The target was a DUF7662 domain-containing protein from Bacillota, possibly represented by a single domain, and the binder was a nanobody (VHH). All effects on binding, like the structures themselves, were computed rather than measured.

Target sequence: MHRRKSNKGKYYPLEEYLMSCGSSCVKLSFEDLEKIIGDSLPPSASKHRTWWANGGHVQAFAWLRAGYKVEEVSLGDYVVFVKKEGFYGS

Starting nanobody: DVQLVESGGGVVQPGGSLRLSCVASGYTSSTYDMGWYRQAPGKEREKVAHILGDTNAQYADSAKGRFTISRDESKNTVYLQMNSLRPEDTAAYYCRAHNFKYGLEYWGQGTLVTVSS

Folding the sequences together gives this model.
Amino acid sequence: MHRRKSNKGKYYPLEEYLMSCGSSCVKLSFEDLEKIIGDSLPPSASKHRTWWANGGHVQAFAWLRAGYKVEEVSLGDYVVFVKKEGFYGS
Amino acid sequence: DVQLVESGGGVVQPGGSLRLSCVASGYTSSTYDMGWYRQAPGKEREKVAHILGDTNAQYADSAKGRFTISRDESKNTVYLQMNSLRPEDTAAYYCRAHNFKYGLEYWGQGTLVTVSS
Repeated sequence: MHRRKSNKGKYYPLEEYLMSCGSSCVKLSFEDLEKIIGDSLPPSASKHRTWWANGGHVQAFAWLRAGYKVEEVSLGDYVVFVKKEGFYGS
Repeated sequence: DVQLVESGGGVVQPGGSLRLSCVASGYTSSTYDMGWYRQAPGKEREKVAHILGDTNAQYADSAKGRFTISRDESKNTVYLQMNSLRPEDTAAYYCRAHNFKYGLEYWGQGTLVTVSS
């Protein structure tokens, strides 16, 4: 069976995951994130809160395009995504 | 690769409970997101719940508070405990396995749930 690999970047699986959720608040451990993306998070994700900023970085496009923003991060442990109604889904 | 077999459907009165099971074969990884979807006649298939790993469960608004998804990786089985069933829960229920990195998606054959007095 032919399967096309995504050319949309390392974090596109996270975008698809969040688009497929149904929840307005999604808590994911770093372990779960790595399962979703099928790769390790870079060291910066565990060291710097700015890696999780809601803009300007390639990884942020994944959750922003899915209509979410990072609400909370516990470095090396978990992140909380919250869905923004209407304003962030367009 | 992955084959999914659902069971546990049946006919139940409103307010009743059912537990659906989905046994996976050919799959070896907790990297699959496992989900339950349903489709009533004449309607589009809709998500009910999904779980990544053993503990990260997400629910559609229609299922919150009534349904619980769980996963036993040692048995390659995903469950949907459905409580407080209503006539509008009547549908074919399908198990889905999805690997987001590779875009691999597998569906079971479905199990029918009928809620009627």

The site comprised target helix residues P13, E16, Y17, S20, E31, D32, K35 and I36, strand residues K27 and L28, and loop residues H2–R4 and C21–S23. Numbering ran sequentially along each chain, without an antibody scheme. The starting nanobody served as the first lead.

## Candidate 1

Together, L52P and F100L were predicted to make the nanobody bind far worse. Binder L52 (CDR2) had packed against target D32 and I36, and F100 (CDR3) against target P13, E16 and Y17. The variant could not be docked reliably, and neither edit could be blamed individually.

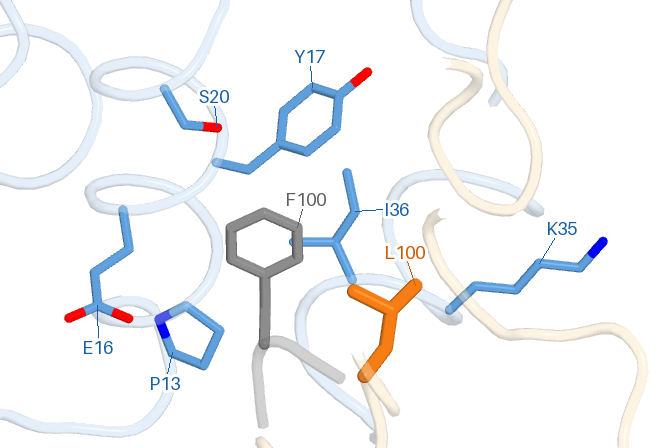
F100L, with the variant overlaid on the earlier pose, near target P13, E16 and Y17 (old side chain gray, new orange, target residues blue). The close-ups each come from a single predicted structure, whose polar contacts are dashed; the text counts only contacts that most of the models share.

## Candidate 2

The D33L variant was a stronger predicted binder and became the current lead. In CDR1, the aspartate had only grazed target Y17, whereas leucine packed against it. Binder H50 gained a hydrogen bond to the same tyrosine, and binder N56 gained packing with target D32. An uncharged side chain plausibly suited the aromatic ring better than a carboxylate, which is costly to shield from water.

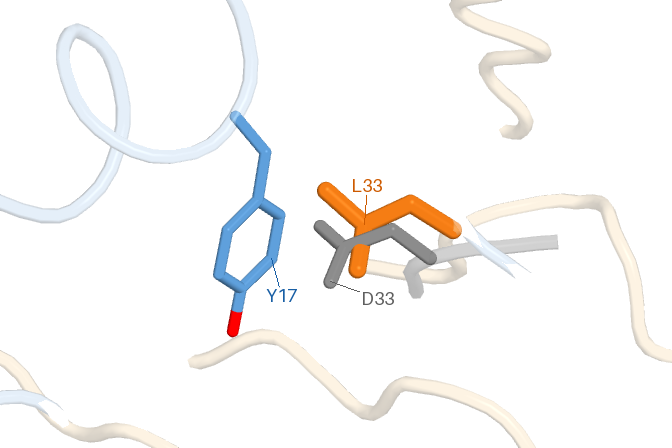
D33L beside target Y17.

## Candidate 3

The nanobody bearing N56Y was predicted to engage the target far less tightly than the current lead. This CDR2 asparagine had hydrogen-bonded to the target's K27 backbone and to D32, against which it also packed. No dependable pose emerged with tyrosine, whose bulky ring probably could not replace the compact amide.

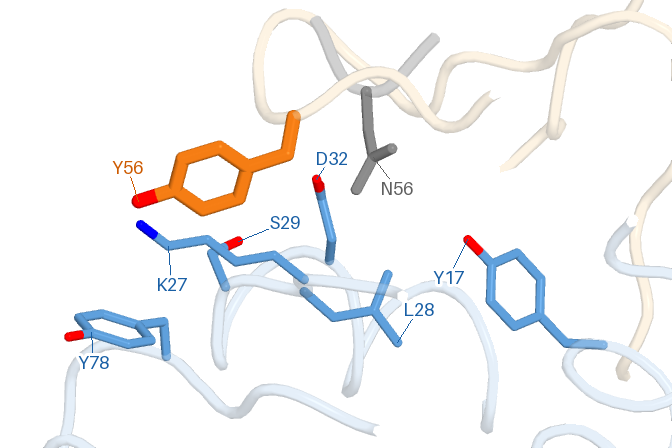
N56Y near target K27, L28, S29 and D32.

## Candidate 4

With L33A in the sequence, predicted affinity was essentially unchanged. Alanine gave up the packing on target Y17, and binder N56 no longer packed on target D32. The earlier benefit of D33L may therefore have come more from removing aspartate than from adding a large hydrophobic group. Leucine was retained.

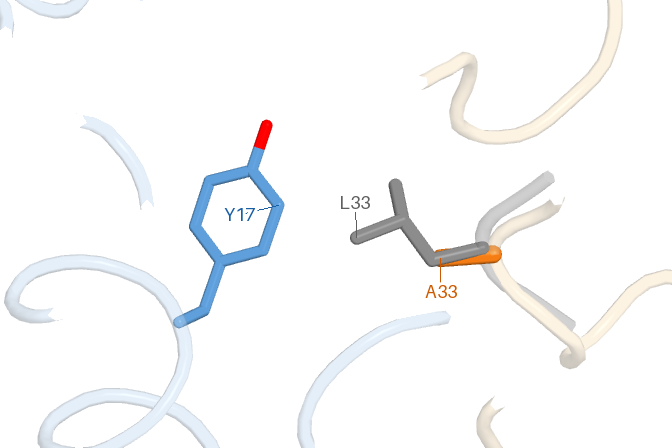
L33A beside target Y17.

## Candidate 5

Adopting L33G resulted in a large predicted loss of binding, and the complex could not be modelled with confidence. Lost packing on target Y17 was an insufficient explanation, since alanine had also lacked it. Glycine's backbone flexibility may instead have unsettled this end of CDR1.

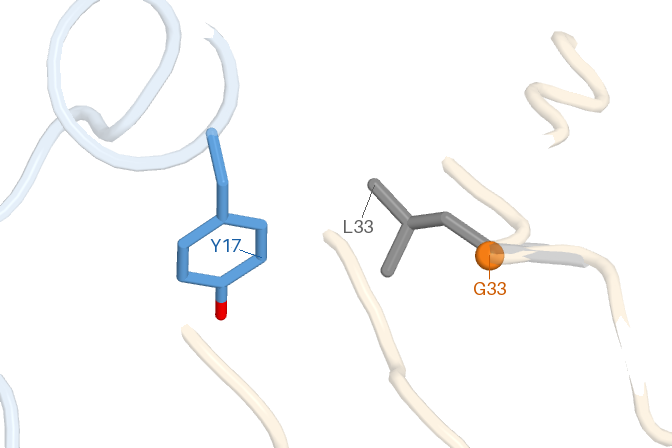
L33G beside target Y17.

## Candidate 6

L52H with F100V made the nanobody bind far worse in the prediction, leaving no trustworthy pose. A polar ring replaced the leucine that had rested on target D32 and I36, and a short, branched side chain replaced the phenylalanine on target P13, E16 and Y17. Either edit could have disrupted the packing.

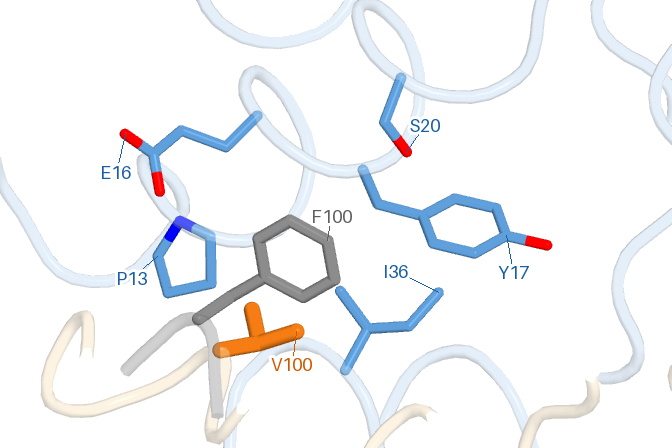
F100V, with the variant overlaid on the earlier pose, near target P13, E16 and Y17.

## Candidate 7

The variant combining Q58D and E105S was a stronger predicted binder and became the current lead. In CDR2, Q58 had hydrogen-bonded to target S23. Aspartate kept that bond, added bonds to the target backbone at G22 and S23, and packed on C21, as might suit a short hydrogen-bond acceptor facing loop amides. Position 105 (CDR3) made no persistent contact before or after.

Elsewhere, binder H50 gained packing on target S20 and binder H98 bonded to target E16, while binder N56 lost its packing on target D32. The contacts pointed to Q58D, but the two edits were not separated.

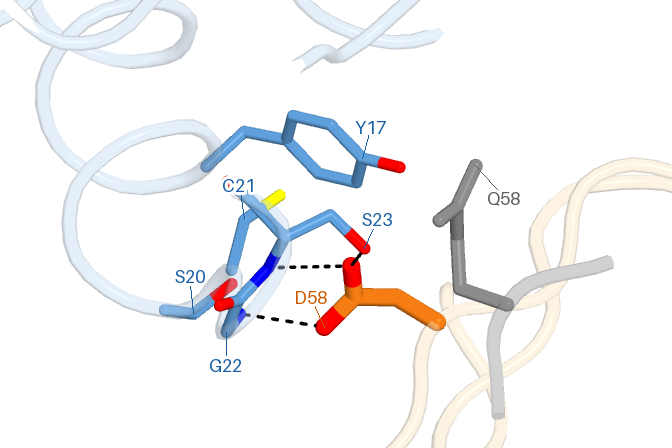
Q58D beside target C21, G22 and S23.

## Candidate 8

The nanobody bearing H50F and D58L was expected to engage the target far less tightly than the current lead, and had no reliable placement. In CDR2, H50 had bonded to target Y17 and packed on Y17 and S20, while D58 had bonded to target G22 and S23. Neither new side chain could form such hydrogen bonds, a likely cause, although their shares of the loss were unresolved.

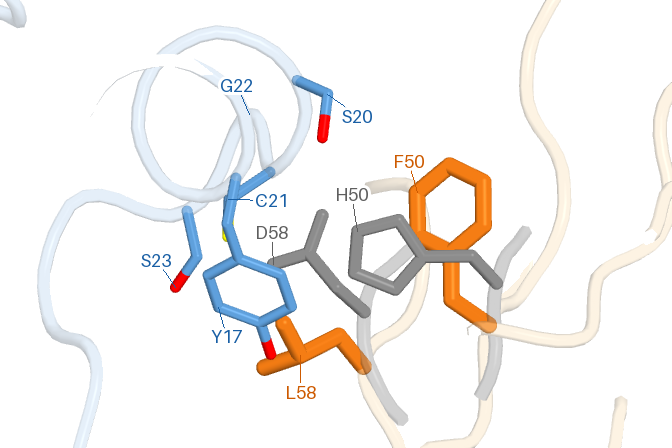
H50F and D58L near target Y17 and S20–S23.

## Candidate 9

Once Y102N was introduced, computed affinity stayed about the same. The CDR3 tyrosine had made no lasting contact, and asparagine merely brushed target R4, suggesting a peripheral position. The edit was not kept.

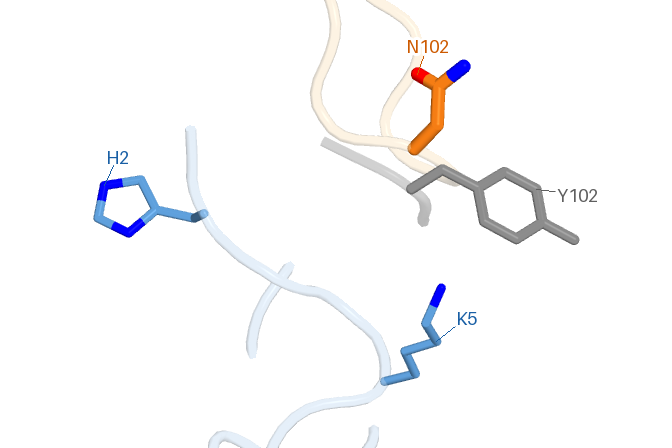
Y102N near target H2 and K5.

## Candidate 10

Taking on F100T and K101Y produced no appreciable change in predicted binding. Threonine exchanged the packing on target P13, E16 and Y17 for packing on I36 and a bond to its backbone. Binder K101 had packed on target G38 and bonded to its backbone; tyrosine kept the packing but bonded instead to the backbone of target R3 and R4, also packing on both. Gains and losses in CDR3 may have cancelled, and neither edit was kept.

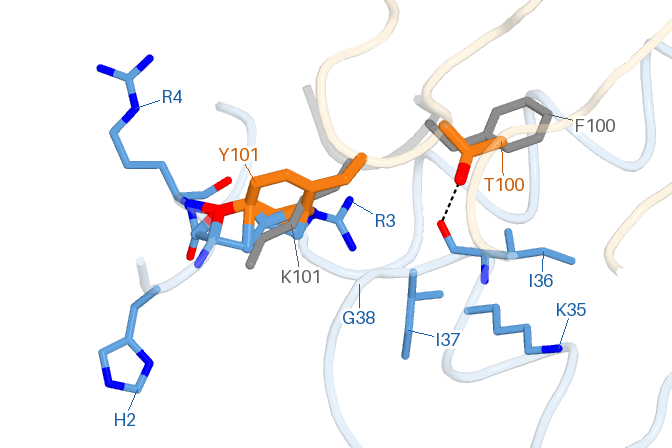
F100T and K101Y near target R3, R4, I36 and G38.

## Candidate 11

F100L alone made no evident difference to predicted binding and was not retained. Leucine preserved the packing on target P13, E16 and Y17 and also reached I36. Binder L52 and N56 gained packing on target Y17 and D32, respectively, while binder D58 lost its bond to the target S23 backbone. An aromatic ring thus seemed dispensable at position 100. This implicated L52P in candidate 1, although the background had since changed.

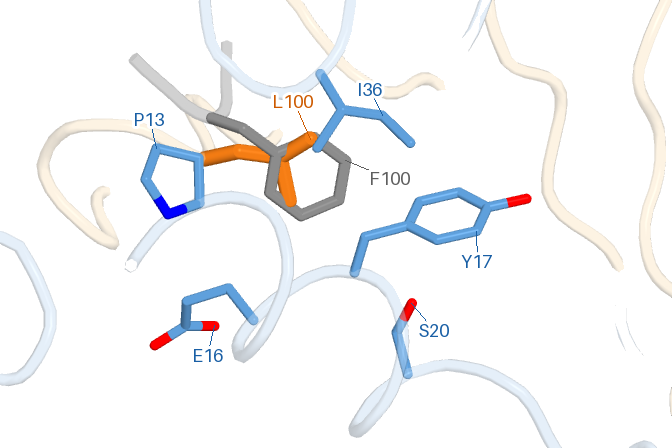
F100L near target P13, E16, Y17 and I36.

## Candidate 12

The T31I variant was predicted to be a stronger binder and became the current lead. The CDR1 threonine had packed on target K35, yet isoleucine made no persistent contact. Instead, the neighbouring binder Y32 gained a hydrogen bond to target D32 and packed on D32 and K35, while binder F100 lost contact with target P13 and E16. The benefit was probably indirect, through a repositioning of CDR1 that brought the tyrosine against the helix.

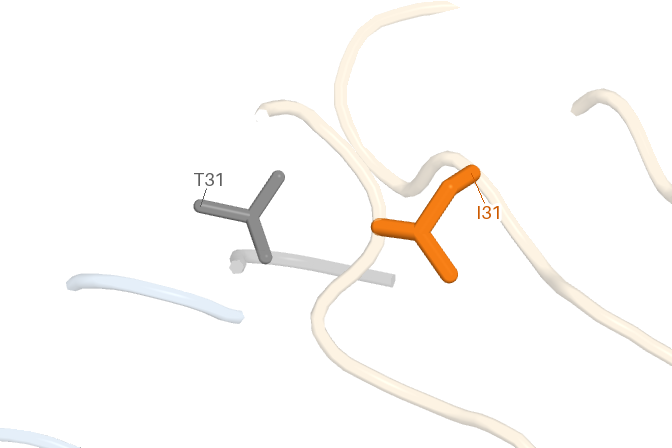
T31I, with the old binder overlaid on the new pose and no target residue close enough to draw.

## Candidate 13

The nanobody bearing N99Y engaged the target about as tightly as the current lead in the computation. Neither side chain at this CDR3 position held a target contact, so the ring apparently had nothing to pack against. N99 was retained.

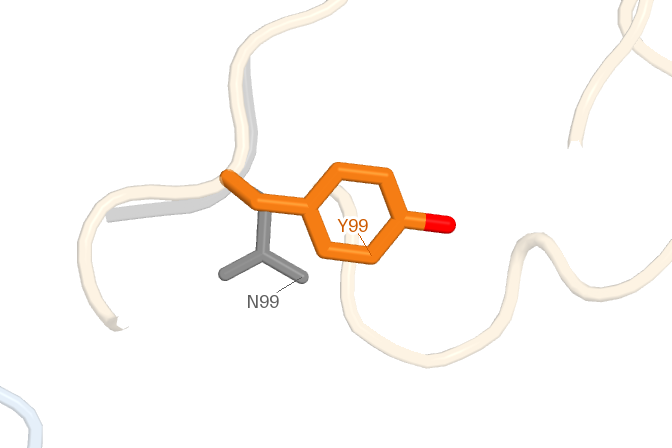
N99Y, with no target residue close enough to draw.

## Candidate 14

With K101P in place, predicted affinity was about unchanged. In the current lead, this CDR3 lysine no longer made a lasting target contact, and proline made none either. The loop appeared to tolerate a more constrained backbone here, but the edit was not kept.

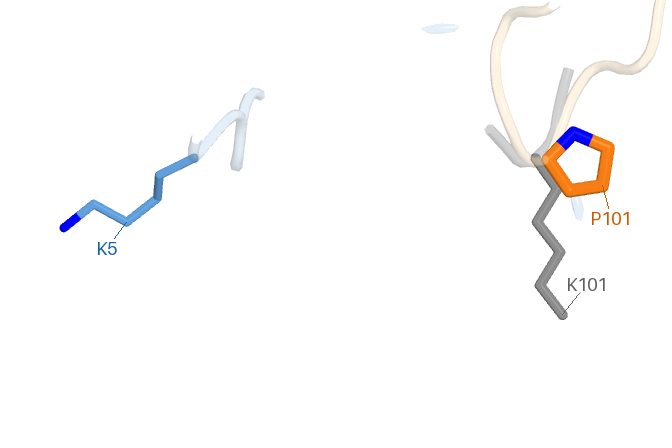
K101P near target K5.

## Candidate 15

Introducing N56Y into the current lead resulted in a large predicted loss of binding. Asparagine's hydrogen bonds to the target's K27 backbone and D32 disappeared, and tyrosine only skimmed K27. Agreement with candidate 3 suggested that this position depended on a small polar side chain.

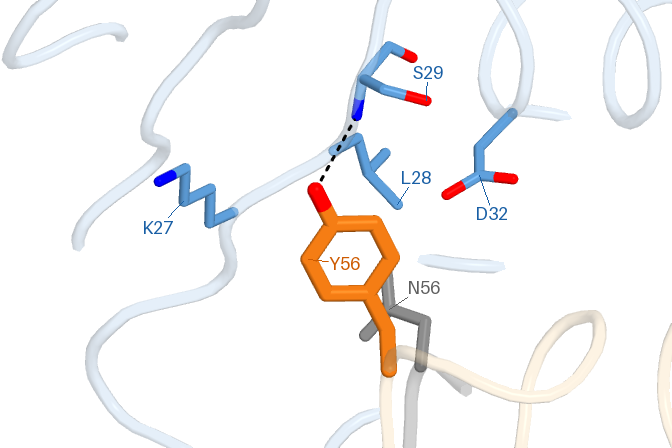
N56Y near target K27 and D32.

## Candidate 16

D58N left the nanobody's predicted binding much as it was. Asparagine kept the hydrogen bond to target S23 but lost the backbone bonds to G22 and S23 and the packing on C21. Binder framework K47 gained a bond to the target C21 backbone, while binder L33 and H50 lost packing on target Y17 and S20, respectively. Negative charge therefore seemed unnecessary at position 58. Aspartate was retained.

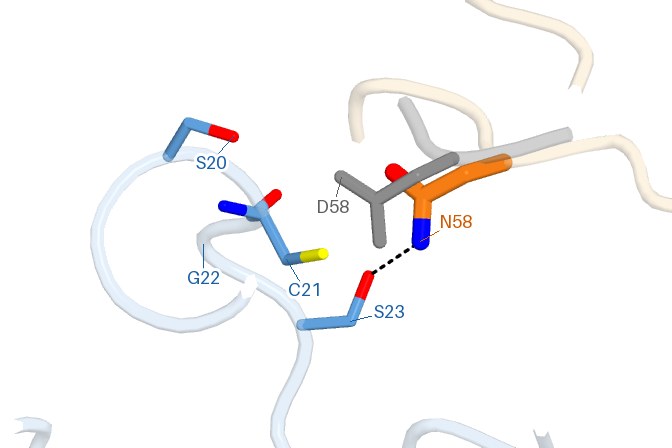
D58N beside target C21, G22 and S23.

## Final design and target preferences

Candidate 12, carrying T31I, D33L, Q58D and E105S, was the best design overall. It was predicted to bind far better than the starting nanobody, with moderate confidence in the modelled interface.

Final sequence: DVQLVESGGGVVQPGGSLRLSCVASGYTSSIYLMGWYRQAPGKEREKVAHILGDTNADYADSAKGRFTISRDESKNTVYLQMNSLRPEDTAAYYCRAHNFKYGLSYWGQGTLVTVSS

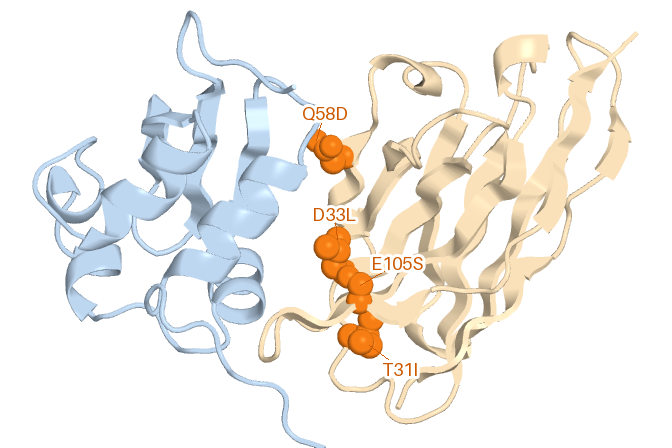
The final complex, with the target pale blue, the binder pale orange and the side chains that differ from the start shown as orange spheres.

The predictions favored hydrophobic and aromatic packing around target Y17 and I36, supplied by binder L33, H50, L52 and F100, with hydrogen bonds from H50 to target Y17 and from K47 to the target S20 backbone. Position 33 accepted leucine or alanine, and position 100 phenylalanine or leucine. Short polar side chains suited the edges: binder N56 against target K27 and D32, and aspartate or asparagine at binder position 58 against target S23. Isoleucine at position 31 was preferred, apparently by letting binder Y32 engage target D32 and K35.

The predictions disfavored aspartate or glycine at binder position 33 and tyrosine at 56. Replacing L52 with proline or histidine, or making positions 50 and 58 nonpolar, also looked risky, though these edits were tested only in pairs. The edits tried at positions 99, 101 and 102 offered no predicted advantage.